User: What chemical problem does this site on the HTH cro/C1-type domain-containing protein pose for a minibinder?

Advisor: It mixes small nonpolar patches with charged side chains, so a binder must cover greasy surface without stranding polar groups. All structures and binding effects here are computed, not measured.

User: Here are the sequences.

Target: MGQGTLLFRASLGAVLRAERMRQSMTLRDLSARARVSLGYISEIERGQKEASSELLAALCEALDLPLSSVLRDVSDHVETQELALLPVPGLVERDLRAGDGDVVASAA

Starting binder: SNMAELVKALREMLKEGMRRFSEALQEAKGKSLEAQRKIGENLMKALEEIKKQELSEEERYYLRHFMKAVEYFLEEVKFEEEIEAEEEE

Structure prediction before any mutation:
């Protein structure tokens, strides 16, 4: 299983969960609309199960989303994760929290 | 916390790519949910300010991904807040 397969599962899960949450739906709500067990949806959201094309279509329909929209979001999420995996050439030697430039502290 | 200083730091981080920003978001995950929400909201405000500036094509590319990462960060916070609220009942 390649890295792209793992990123796909994780990204699809993240996108589906985010959309469900944006609509204020519980797992139970989505389960009822899609006619898919709650546990299975939960595992897909965690990236622990593959979603068949048939299941993915059912979930998109239950969320009232075009499949193409979901696939675009998954593509973007995968790309973001791939970029996060790239090494930072020559920048490993620099202090990421140099002085008052720590973005987490500055945003807190 | 000075928003101008945050904008400047993020602007420099755009030039370094996604890895450092991803690590910063992971560090924020170690804080309370309230702190995570404040951090994510302030990061998004700063990224919106950067969006208004003159940017190279490469900087715009990374900015879009920084903003997407923060969007998902905030959605995860929302999910965790809802779990925490249900457990308190």

Each candidate mutates the template, the best binder so far. The first carries I39V and A69V. I39 rests on target A107 and A108, while A69 grazes target T80. How does it compare?

Advisor: It is predicted to fall short. V39 keeps both alanines and adds target V104, V69 remains peripheral, and binder helix 2 loses some packing. Neither mutation can be blamed alone.

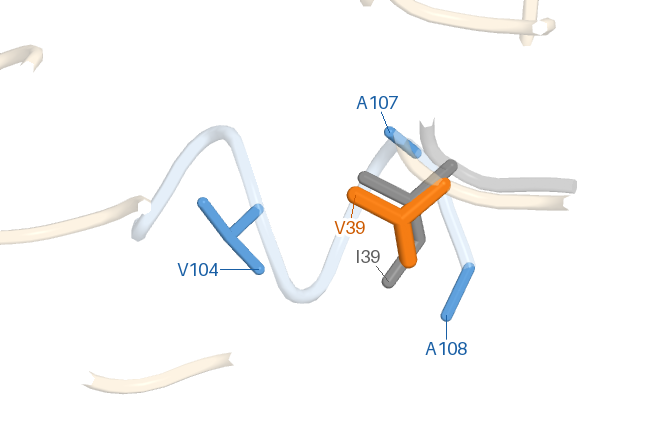
Binder I39V beside target V104, A107 and A108, with the old side chain gray, the new orange and target residues blue. Each close-up shows one of several predicted models, with close polar atoms joined by dashes; the text goes by what most predictions agree on, which may be fewer bonds.

User: Y61, on helix 4, hydrogen-bonds to target E79 and lies against it and L83. Will Y61L bind worse?

Advisor: Yes, far worse in the prediction, with no reliable placement on the target. Leucine lacks both hydroxyl and ring, so this mixed polar and greasy spot probably needs one or both.

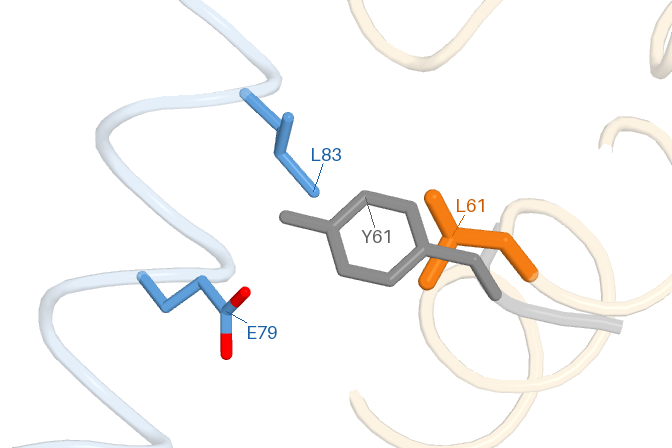
Y61L with target E79 and L83.

User: Imagine S22E with E27Y. S22 skims target A84; E27 touches target V104, near the like-charged D102. How would affinity compare?

Advisor: Predicted affinity is roughly unchanged. E22 hydrogen-bonds to target Q81 and Y27 still covers V104, but the new bond and removed repulsion bring no net gain.

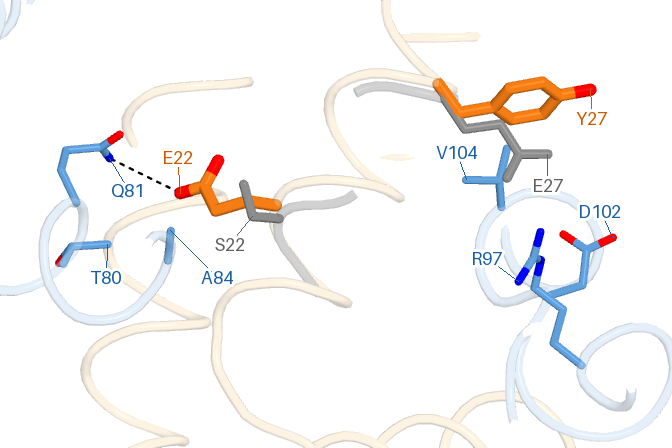
E27Y and S22E with target Q81, A84, D102 and V104.

User: Do R20K, K31V, N42Q and F79H together weaken binding? R20 brushes target D95 and L96, K31 meets target V104, N42 bonds to target A107's backbone, and F79 covers target R17 and M21.

Advisor: Yes, the computed loss is large, and no dependable complex emerges. Histidine may be too polar to cover methionine, but any of these mutations could contribute.

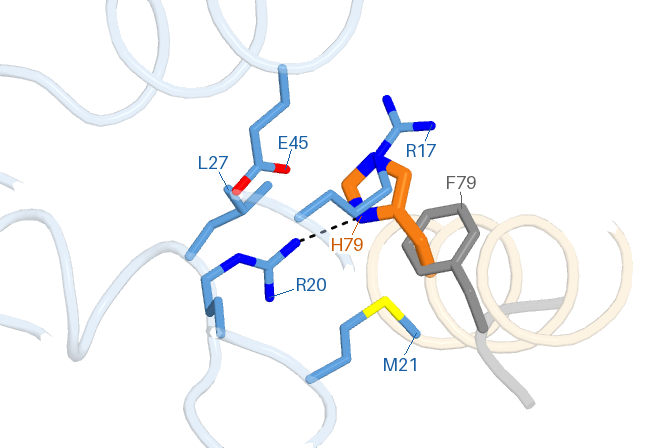
F79H with target R17, M21 and L27.

User: Would R19K, E27R, Y72L and F79L make things worse or better? On the target, R19 touches P87 and V88, E27 touches V104, Y72 spans A14, V15, A18 and H77, and F79 covers R17 and M21.

Advisor: Much worse, by prediction, and the docking is uncertain. Losing two broad aromatic faces is a plausible cause, though neither is tested alone.

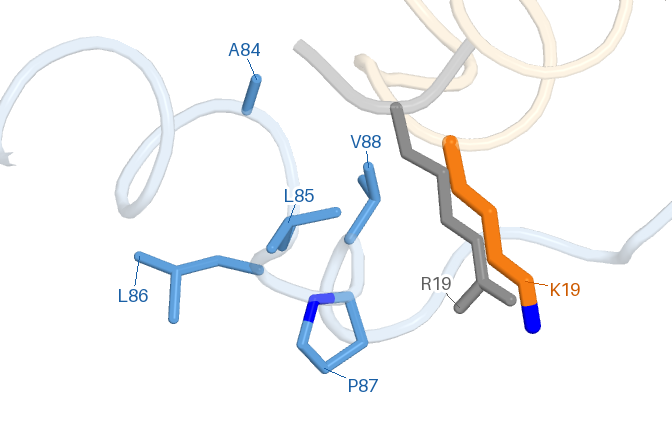
R19K with target A84, P87 and V88.

User: How does S22N with E82Y compare? S22 lies at the edge of target A84, and E82 leans on target M21.

Advisor: It falls far short in the model, without a trustworthy binding position. Those modest original contacts don't explain so large a drop.

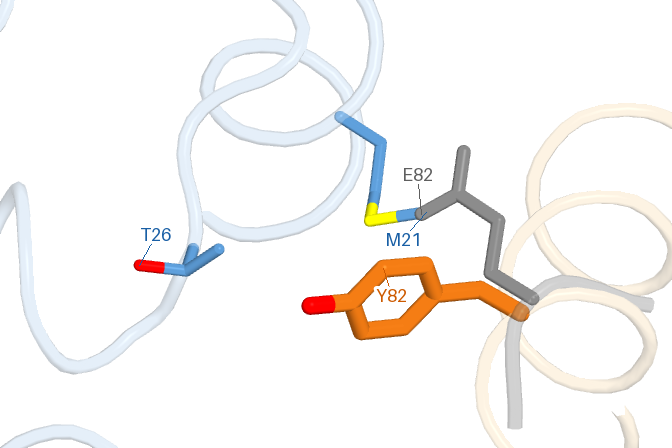
E82Y with target M21 and T26.

User: E16, on helix 1, sits against target L91. Will E16I bind worse?

Advisor: No, it is predicted to bind better and becomes the template. I16 meets target V88, and binder E76 gains a salt bridge to target R17. Removing a charge from beside nonpolar residues may be what helps.

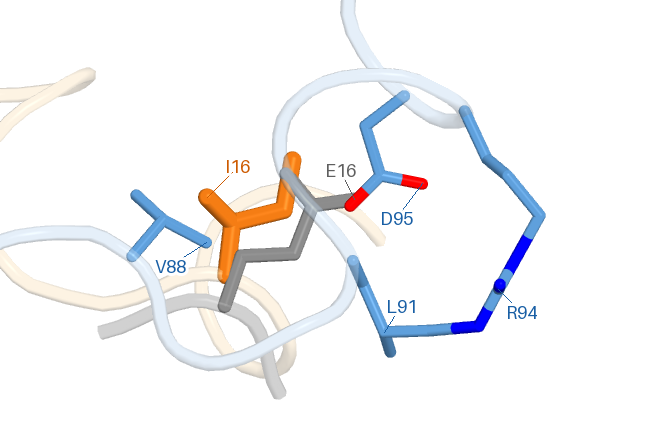
E16I with target V88 and L91.

User: Imagine adding A28K and R64Y. A28 just reaches target V104, and R64 forms a salt bridge with target D76. What happens to affinity?

Advisor: Expected affinity is higher, so both carry forward. K28 lies along target V104 and A105, while Y64 hydrogen-bonds to D76 and packs against it. Either added surface could be responsible.

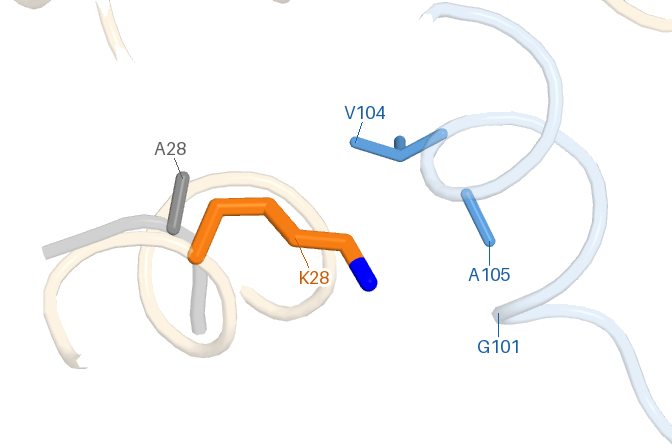
A28K with target V104 and A105.

User: Do L25K, Y61E, H65G and E82N make a weaker binder? L25 grazes target V104, and E82 target R20 and M21. Y61 and H65 both contact target E79 and L83, hydrogen-bonding to target E79 and T80 respectively.

Advisor: Yes, far weaker as modelled, with no credible docked arrangement. Glutamate would face the acidic E79, and glycine removes a bonding ring and can loosen a helix. Both are suspects, though not isolated.

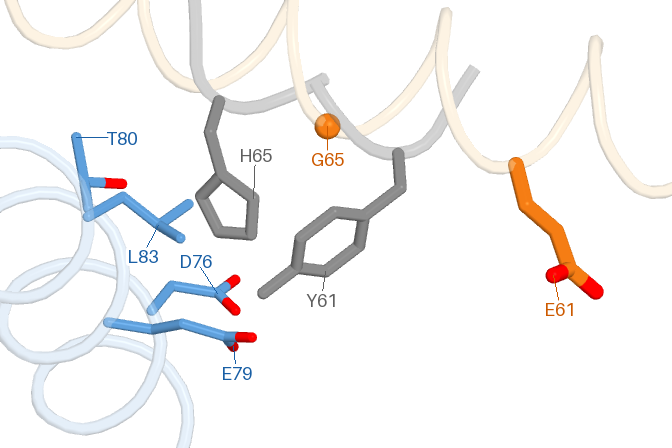
H65G and Y61E, overlaid on the template's pose, with target E79, T80 and L83.

User: Binder R20 now rests on target L96 and pairs with target D100. Would R20G be worse or better?

Advisor: Neither, according to the prediction, and the template stays. G20 only brushes target V88. The salt bridge seems dispensable, perhaps because water competes for it.

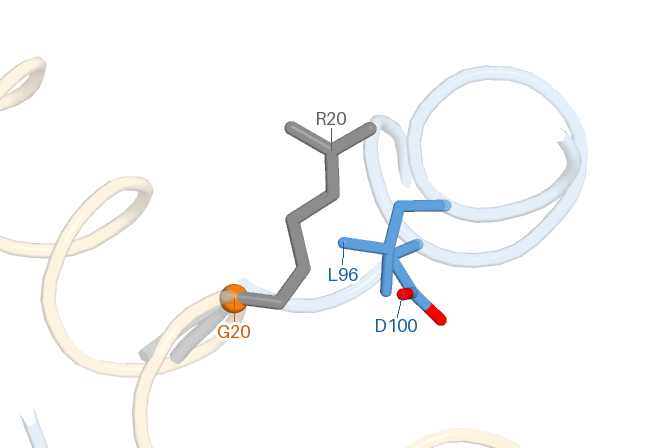
R20G with target L96 and D100.

User: How do K28V, E75Y, K78R and E86M compare as a set? K28 contacts target V104 and A105, E75 target A18, and K78 target M21; E86 has no lasting partner.

Advisor: The candidate is predicted to outperform the template and replaces it. Y75 covers target A18 and M21, R78 hydrogen-bonds to M21's backbone, and M86 reaches target R28 and L38, while V28 makes only light contact. Binder E71 also pairs with target R22. Broader nonpolar coverage by helix 4 probably helps, though the credit is shared.

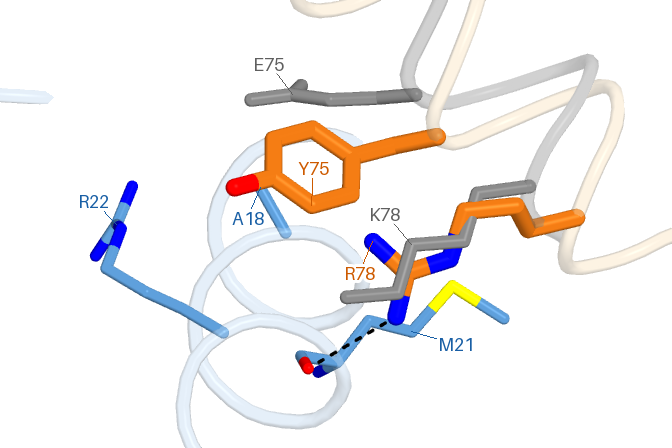
E75Y and K78R with target A18, M21 and R22.

User: V28 skims target V104 and A105, and Y64 hydrogen-bonds to target D76. Will V28H with Y64F bind worse?

Advisor: Yes, computed binding is worse. H28 packs more fully on both residues, while F64 touches D76 without bonding to it. Leaving that carboxylate without a donor may be the cost, but the histidine could matter too.

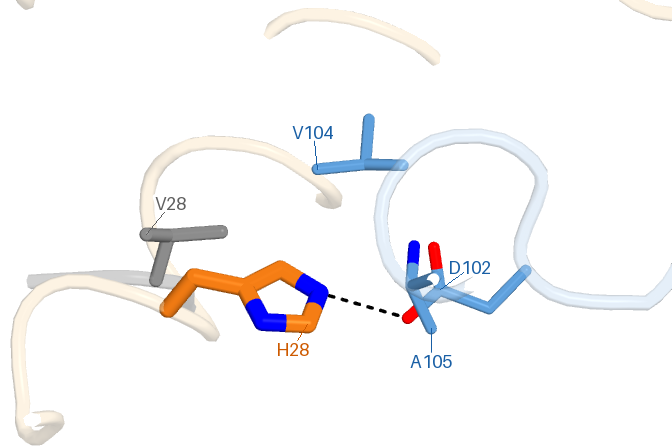
V28H with target D102, V104 and A105.

User: Imagine only Y75R, where the tyrosine covers target A18 and M21. How would affinity compare?

Advisor: Predicted affinity is far lower. R75 keeps A18 but loses M21, and binder E71's salt bridge to target R22 disappears. Like the original glutamate, arginine covers only A18, suggesting this patch prefers an uncharged ring. Its charge may also repel R22.

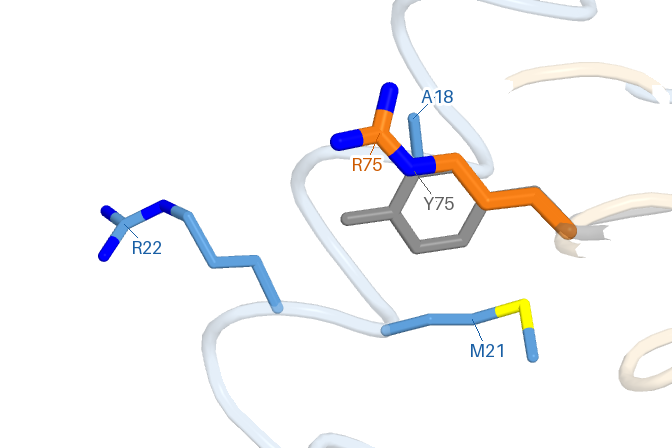
Y75R with target A18, M21 and R22.

User: I16 now only grazes target V88 and P89. Does I16G weaken binding?

Advisor: No, it is modelled as equivalent, so I16 stays. G16 hardly reaches V88. This suggests the earlier gain owes more to removing glutamate than to isoleucine's packing.

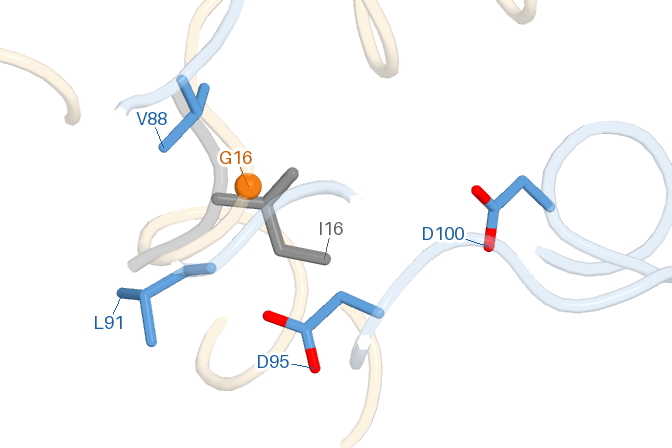
I16G with target V88 and L91.

User: N42, on helix 3, touches target A107 and hydrogen-bonds to its backbone. Would N42L be worse or better?

Advisor: Neither, in the prediction, so N42 remains. Leucine loses the bond but still rests on A107. Either the bond contributes little or nonpolar contact compensates.

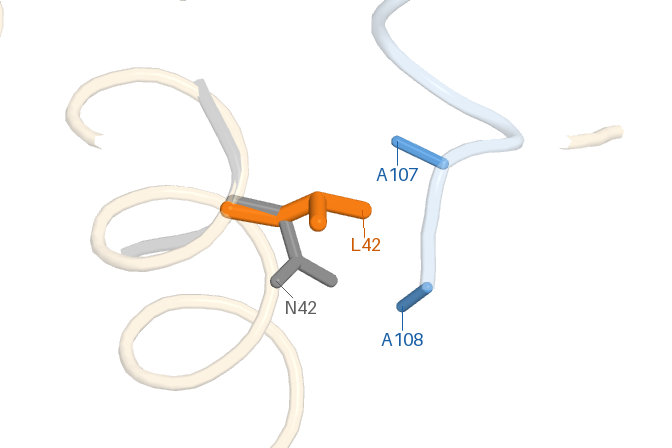
N42L with target A107 and A108.

User: How do M18Y, R20G, Y64R and R78K compare together? M18 covers target T80, L83 and A84, and binder R20 touches target V88 and L96. R20, Y64 and R78 hydrogen-bond to the target's L96 backbone, D76 and M21 backbone, respectively.

Advisor: The prediction matches the template closely, so none is kept. Y18 covers the same patch, G20 loses contact, R64 forms a salt bridge with D76, and K78 touches M21 without the bond. These positions seem tolerant, although gains and losses could cancel.

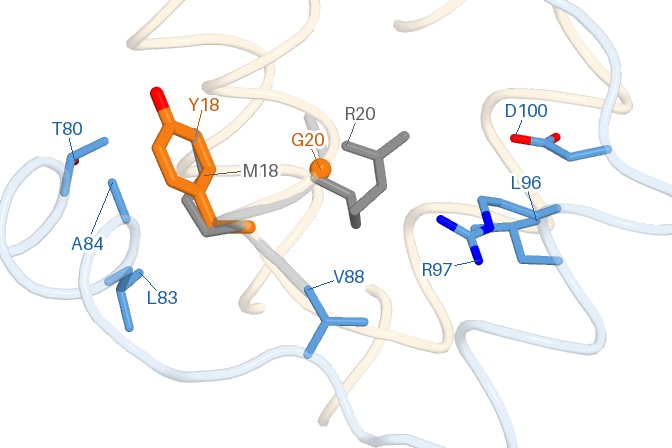
M18Y and R20G with target T80, L83, A84, V88 and L96.

User: Which design is best overall, and what does this target want?

Advisor: The best carries E16I, A28V, R64Y, E75Y, K78R and E86M relative to the start. It is predicted to bind far better, with a confidently modelled interface.

Final binder: SNMAELVKALREMLKIGMRRFSEALQEVKGKSLEAQRKIGENLMKALEEIKKQELSEEERYYLYHFMKAVEYFLYEVRFEEEIEAMEEE

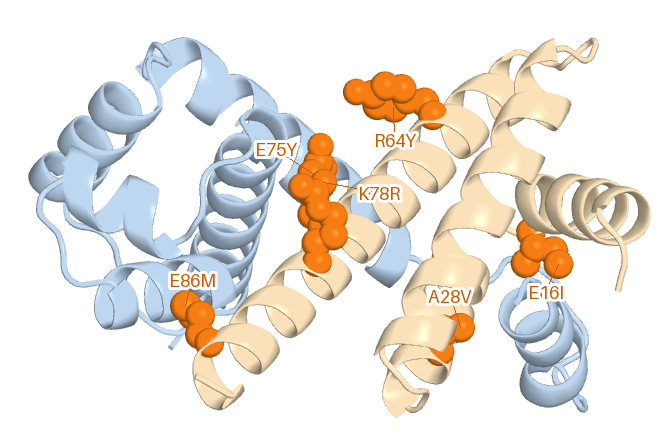
The final complex, target pale blue and binder pale orange, with mutated side chains as orange spheres.

The predictions favor an interface carried by rings on binder helix 4. Single mutations give the clearest support to Y61, against target E79 and L83, and Y75, over target A18 and M21. Binder H65, Y72 and F79 also look worth keeping, though they change only within groups. Position 64 appears to want a hydrogen-bond donor, tyrosine or arginine, for target D76.

Around this core, the models have binder M18 covering target L83 and A84, I39 and L43 holding the target's tail near V104 and A107, and M86 reaching target L38. Binder positions 20 and 42 tolerate losing their polar bonds, and position 16 accepts isoleucine or glycine. The predictions argue against glutamate at 16, arginine at 75 and leucine at 61, and against stripping helix 4 of its rings.